The target is the 16S rRNA (guanine(966)-N(2))-methyltransferase RsmD from Erysipelothrix sp.

Target sequence: MRIIAGKHRSRQLESVPSDKTRPTLDQVKESLFQRIGPFFEGGTLLDLFAGSGSIGLEALSRGMERVTMVDQQRRAIETIKKNVSALAEDDNVRIMAMPYQKAISLLSKEEQTFDYIYLDPPYDFGKYGELLAQVVGLLKEDGIVLLELSEEQSSIENDLELADVYRYRNATIYKFVKRTAASN

Starting binder: SDFDDNDFTLEGIARRIRRYVRFLIKIGVPLSEKTLEEIEKALEEAEKKGESAVELIEKIIKILELFANLGNEMIEDFIKWLKDLKERVKEALQ

In silico complex, binder last:
């Protein structure tokens, strides 16, 4: 997999050596960032299931200021560290080697908030509404949550507003935003 | 900042184009003074006259093709993005 655009354009990223890790396809990443960017003037991103760090590193390449990457798998953390160091982004990445619930708890205690929250949970995660509820406190007022699933869901009960759905051959990305104060 | 990727108004499109140009300048892509002047002139004229977002995008593409350093990968990517953006705007208006 590679960085598609920005200051690290065409740089190769190492993949996590595991049959349980499904990297976002370069085509999906290209299309997503073309919609939500293509470039950023600062901002912060949280990647709760970071894998290789591909999404966060793409965002940094495109002008994001800071990224927090969370993963509990040792091989994922090792891969993230290699990729971050290879791109010289060490000062702009916070790596949290822990389960996602612990990361949410720590970030909440620190009163951290993000412009973007990216969620690519494991295939059989199943509790997407609860996941959305857990991250809402970490979302800036104007922030967006991006939930990547391999299979489209008929509905996901939550307190956020579904603002868009991006459909790809092997993935569906749901865009959620905070509800406005006056629901019309 | 402005994170609404569905803002296909003239103002929204102009804002995204200006952001793209600022990013290219920040990372050192060589855009001539003439190219930058023509881009800003097109943006200001479109906003003043109320041109369509599609018309603005087409003007920016032409400016890049006429005045920019063709063969630069970042300039070619900008043109490619503008072409895709134009098609997305057209689809949103259907």
């Amino acid at each position: 997999m590679r960085i598609i655009a920005g200051k690290h354009r065409s740089r190769q990223l190492e993949s996590v050596p595991s049959d349980k890790t499904r990297p976002t396809l370069d085509q999906v990443k290209e299309s997503l960032f073309q919609r939500i960017g293509p470039f950023f003037e600062g901002g912060t991103l949280l990647d709760l299931f970071a894998g290789s760090g591909s999404i966060g590193l793409e965002a940094l390449s495109r002008g994001m200021e800071r990224v927090t990457m969370v993963d509990q798998q040792r091989r994922a953390i090792e891969t993230i560290k290699k990729n971050v160091s290879a791109l010289a982004e060490d000062d702009n990445v916070r790596i949290m080697a822990m389960p996602y619930q612990k990361a949410i708890s720590l970030l909440s205690k620190e009163e951290q908030t993000f412009d973007y929250i990216y969620l690519d949970p494991p295939y059989d995660f199943g509790k997407y509404g609860e996941l959305l509820a857990q991250v809402v406190g970490l979302l800036k007022e104007d922030g967006i949550v991006l939930l990547e699933l391999s299979e489209e869901q008929s509905s996901i009960e939550n307190d956020l507003e579904l603002a868009d759905v991006y459909r790809y051959r092997n993935a569906t990305i749901y865009k959620f935003v905070k509800r406005t104060a006056a629901s019309n | 900042s402005d994170f609404d990727d569905n803002d296909f108004t003239l103002e929204g499109i102009a804002r995204r184009i200006r952001r793209y140009v600022r990013f290219l300048i920040k990372i050192g892509v060589p855009l001539s003074e003439k190219t930058l002047e023509e881009i800003e002139k097109a943006l200001e004229e479109a906003e003043k006259k109320g041109e369509s977002a599609v018309e603005l995008i087409e003007k920016i593409i032409k400016i890049l093709e006429l005045f920019a350093n063709l063969g630069n990968e970042m300039i070619e990517d900008f043109i490619k993005w503008l072409k895709d953006l134009k098609e997305r705007v057209k689809e949103a208006l259907q």

The structures and binding effects described here are a prediction model's best guesses, and none has been measured.

## Round 1: D5S

The binder's D5, in helix 1, touches the target's R35, hydrogen-bonds to Y166 and forms a salt bridge with K175, but sits near the like charge of D164. With serine there, predicted binding is essentially unchanged, and the starting design stays. S5 hydrogen-bonds to K175 and the R35 backbone, so losing both an attraction and a repulsion may roughly balance out.

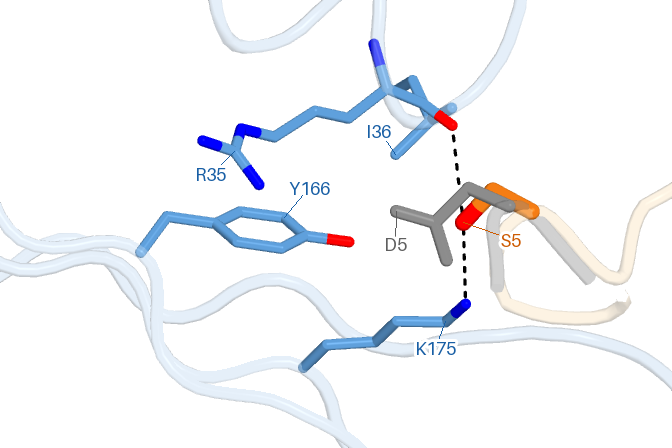
D5S beside target residues R35, I36, Y166 and K175, with the old side chain gray, the new one orange and the target blue. Here and below, any dashes link polar atoms that lie close in one sampled model; some don't hold up in repeat predictions, and the text doesn't count them.

## Round 2: W81V/D84Y

In binder helix 5, W81 lies against the target's Q34 and P38, and D84 also touches Q34. The double mutant comes out far behind in the prediction and is dropped. The model cannot place it reliably on the target. Valine may be too small to replace the indole ring, or tyrosine too bulky beside Q34.

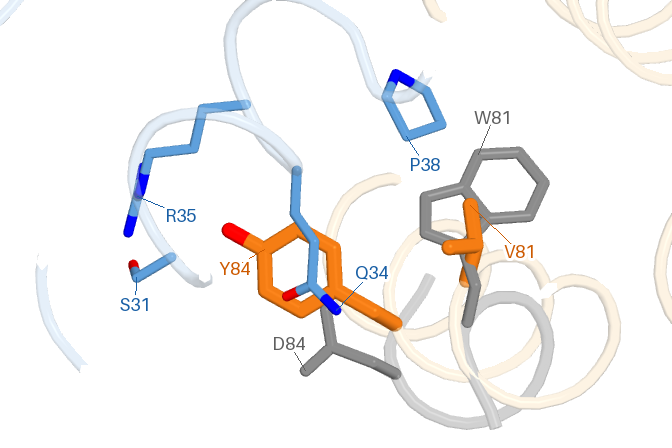
W81V/D84Y with target residues S31, Q34, R35 and P38.

## Round 3: D2N/D7E

Neither D2, in the binder's N-terminal loop, nor D7, in helix 1, has a steady target contact. Mutating both is expected to enhance affinity greatly, making this the best design so far.

N2 grazes the target's D142, and E7 sits near the like-charged D164. Elsewhere, binder R16 gains hydrogen bonds to the backbone of target R35 and G37, while binder D5 moves away from R35, D164 and Y166. The mutated residues' own contacts explain little, so the benefit may lie in this rearrangement.

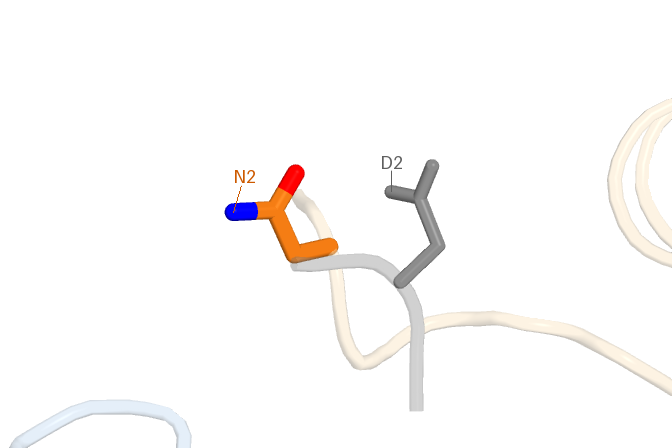
D2N, with no target residue near enough to be drawn.

## Round 4: R22K/E73R

Binder R22, in helix 2, forms a salt bridge with the target's E41, and binder E73, in helix 5, forms one with R9. Predicted binding is reduced, and the pair is discarded. K22 preserves the bridge to E41, but R73 puts a positive charge next to R9, making it the likelier cause. Binder R19 also loses touch with target F40 and E41.

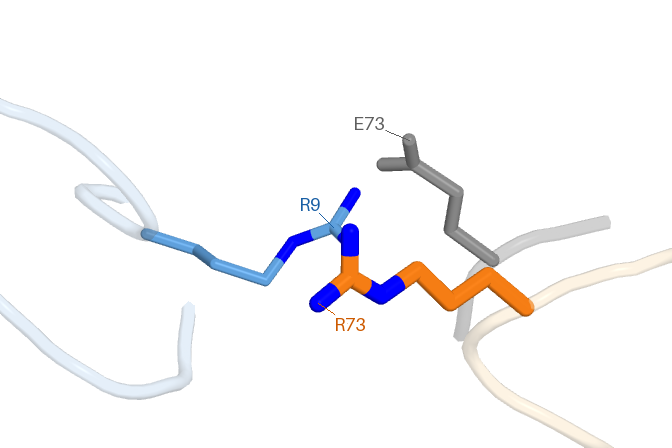
E73R beside the target's R9.

## Round 5: F3S

F3, in the binder's N-terminal loop, rests against the target's D115, Y116 and D142. The serine variant is superior by the score and becomes the best design so far. S3 touches Y116 and I144, and hydrogen-bonds through its own backbone to Y116 and also to the backbone of D142. A small polar residue probably suits this partly acidic patch better than a phenyl ring.

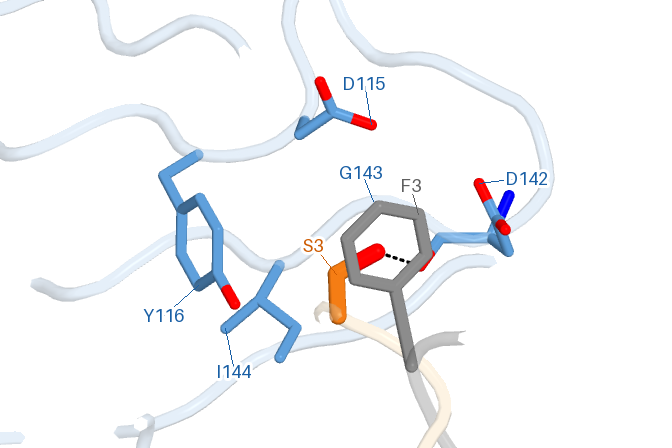
F3S with target residues D115, Y116, D142, G143 and I144.

## Round 6: E7R/R22E

Binder E7 now forms a salt bridge with the target's R35 while staying close to D164, and binder R22 pairs with E41. Reversing both charges sharply reduces predicted binding, so neither change is kept. No dependable binding mode emerges, plausibly because each salt bridge becomes a repulsion.

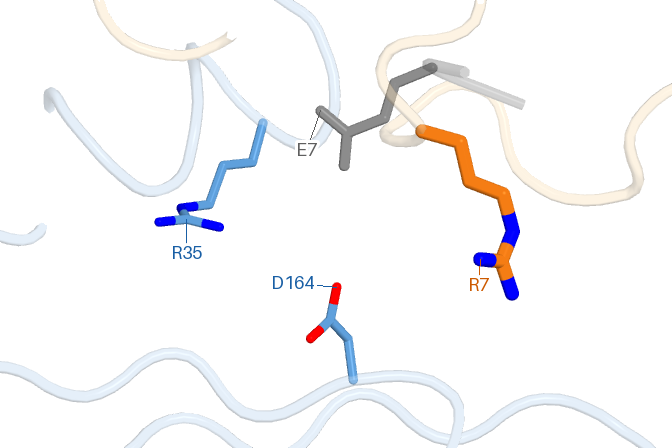
E7R with the target's R35 and D164.

## Round 7: Y20F/D84A

Y20, in binder helix 2, lies on the target's P38 and F39, while binder D84 only brushes Q34. This variant falls far behind in the prediction and is set aside, its position on the target uncertain. The old contacts do not explain so large a loss from removing a hydroxyl and a peripheral carboxylate, and either could be responsible.

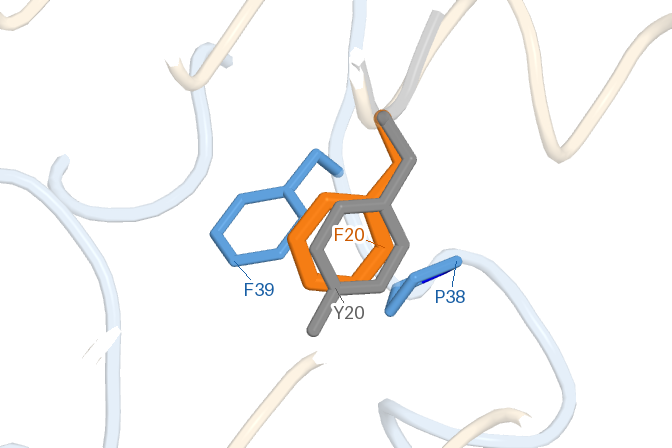
Y20F with the target's P38 and F39.

## Round 8: R22V

Here the binder's R22, partner of target E41, is mutated alone. Valine is expected to reduce affinity greatly, and arginine stays. V22 hardly reaches E41; meanwhile binder M74 loses contact with target R9, and binder F23 gains one with G63. The result suggests that position 22 needs the length and positive charge to pair with E41.

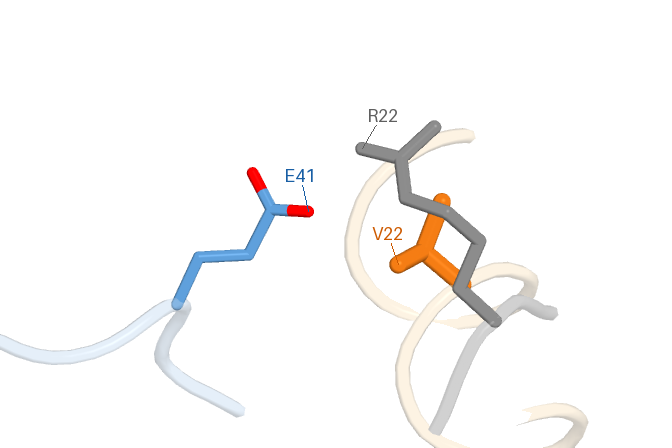
R22V beside the target's E41.

## Round 9: D4R

D4, in binder helix 1, sits near the like charge of the target's D142. Arginine leaves predicted binding about level and is not adopted. R4 touches D142 and V177 and hydrogen-bonds to the K178 backbone. These look like favorable changes, and the contacts do not show why they bring no gain.

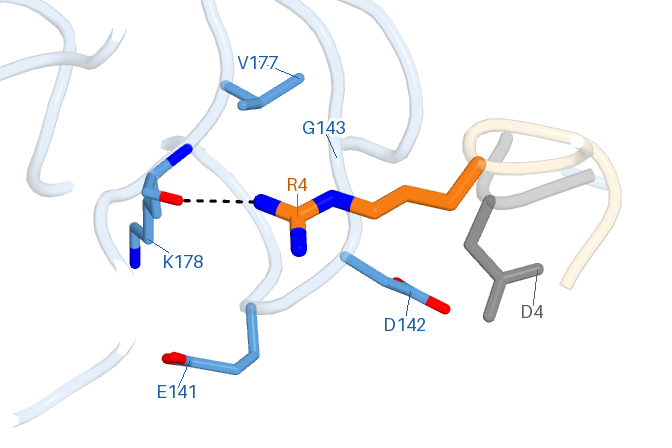
D4R with target residues E141, D142, G143, V177 and K178.

## Round 10: R16M/R22K

In binder helix 2, R16 hydrogen-bonds to the backbone of target R35 and G37, and R22 bridges to E41. The mutant is far inferior by the score and is rejected. The model finds no convincing placement for it. Lysine kept the E41 bridge in round 4, so suspicion falls mainly on methionine, whose side chain cannot donate hydrogen bonds.

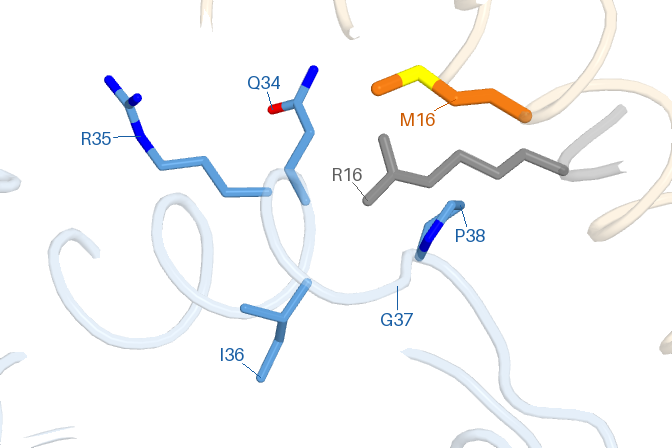
R16M with target residues Q34, R35, I36, G37 and P38.

## Round 11: Y20E/E73R

Binder Y20 covers the target's P38 and F39, and binder E73 pairs with R9. Predicted binding drops steeply, leaving the best design so far as it was. The complex is too uncertain to yield contacts, but both mutations are plausible liabilities: one puts a charge on a hydrophobic patch, and the other faces R9 with another arginine.

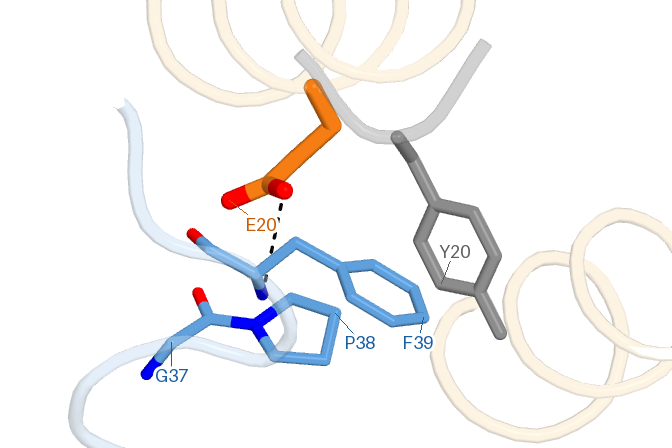
Y20E with target residues G37, P38 and F39.

## Round 12: D77E

D77, in binder helix 5, also forms a salt bridge with the target's R9. Glutamate comes out behind in the prediction, so aspartate is retained. The bridge survives, while binder N2 gains a hydrogen bond to the target's G143 backbone and binder R22 packs against E41. None of this explains the loss, though the shorter acid may fit R9 better.

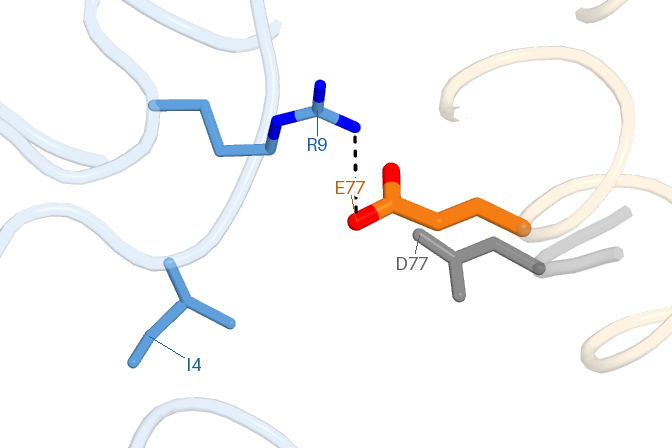
D77E with the target's I4 and R9.

## Round 13: I27L/M74E

I27, in binder helix 2, has no steady target contact, and M74, in helix 5, leans on the target's R9. Together the mutations improve predicted binding and give a new best design so far.

L27 reaches the target's G6 and K7, and E74 joins binder E73 and D77 in pairing with R9. Binder E7 also gains a salt bridge with K175, and binder F23 touches G63. The added packing, the added charge pairing or both could account for the gain.

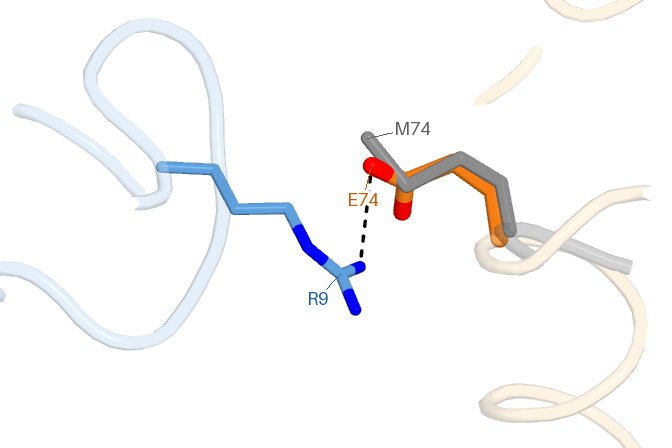
M74E beside the target's R9.

## Round 14: R16K/L27F

Binder R16 now hydrogen-bonds to the backbone of target Q34, R35 and G37, while binder L27 contacts G6 and K7. This pair is expected to reduce affinity substantially and is not carried forward.

K16 holds no steady contact, and F27 adds target F39 to its neighbors. The binder shifts: its F23 leaves G6 for F40 and E41, its R19 loses F40, and its E7 loses K175. Lysine probably cannot reproduce the spread of hydrogen bonds from arginine's guanidinium group, though the larger F27 could also push the helix aside.

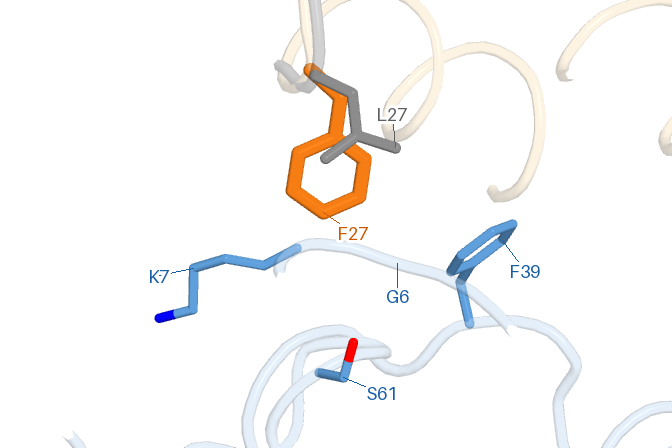
L27F with target residues G6, K7, F39 and S61.

## Round 15: V54I

V54, in binder helix 4, makes no lasting contact with the target. Predicted binding is practically unchanged by isoleucine, and valine stays. I54 is likewise off the interface. The bridge from binder E7 to target K175 disappears, which suggests it contributes little.

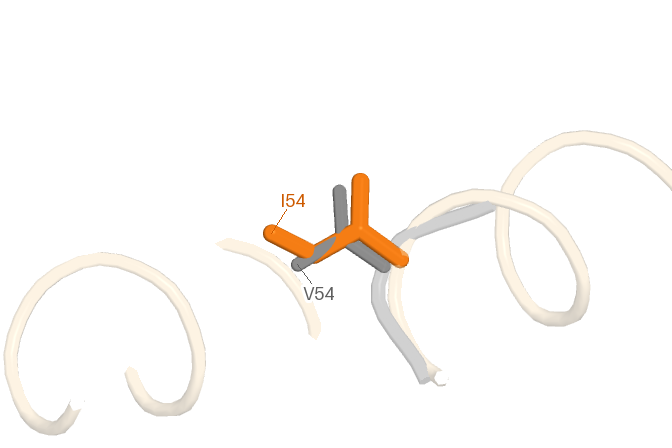
V54I, with no target residue within drawing range.

## Round 16: F23R

F23, in binder helix 2, nestles among the target's G6, F39, R62 and G63. Arginine is far inferior by the score and is rejected. The model no longer settles on a bound arrangement, probably because a flexible cation replaces the ring against F39 and brings a like charge toward R62.

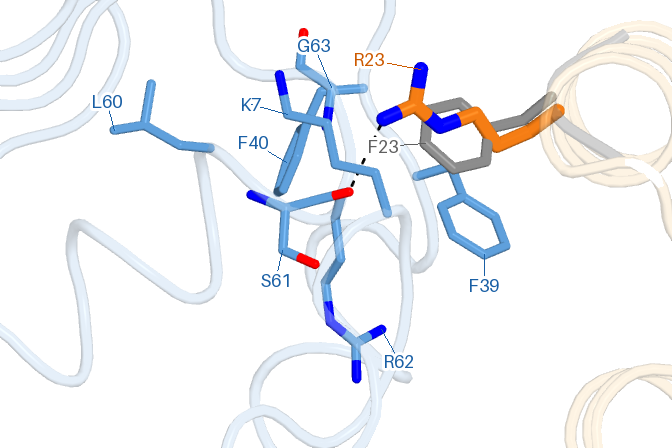
F23R with target residues K7, F39, F40, L60, S61, R62 and G63.

## What this target wants

The best design overall carries D2N/F3S/D7E/I27L/M74E. It comes out far ahead of the start in the prediction, with a confidently modelled interface.

Final binder: SNSDDNEFTLEGIARRIRRYVRFLIKLGVPLSEKTLEEIEKALEEAEKKGESAVELIEKIIKILELFANLGNEEIEDFIKWLKDLKERVKEALQ

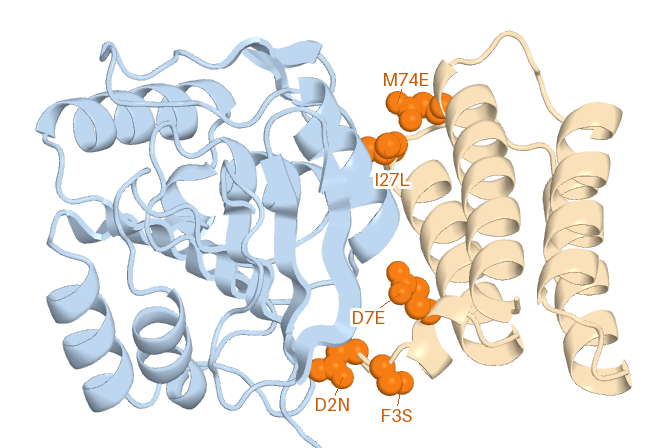
The final complex, with the target pale blue, the binder pale orange and side chains that differ from the start as orange spheres.

The predictions favor an interface carried by binder helices 2 and 5. Against the target's loop from G37 to E41, they favor aromatic Y20 and F23 on the P38/F39 patch, R22 paired with E41, and R16 bonded to the backbone of Q34, R35 and G37. Binder W81 covers Q34 and P38, and L27 extends the packing to G6 and K7. The target's R9 is best met by acids: binder E73, E74 and D77, with aspartate preferred at 77. At the binder's N-terminus, serine is preferred to phenylalanine at 3, alongside N2 and E7, while the changes tried at 4, 5 and 54 make little difference.

The clearest things to avoid are a short nonpolar residue at binder position 22 and arginine at 23. The predictions also disfavor a positive charge facing target R9 and replacements of binder R16, Y20, W81 or D84, although that evidence comes entirely from paired mutations.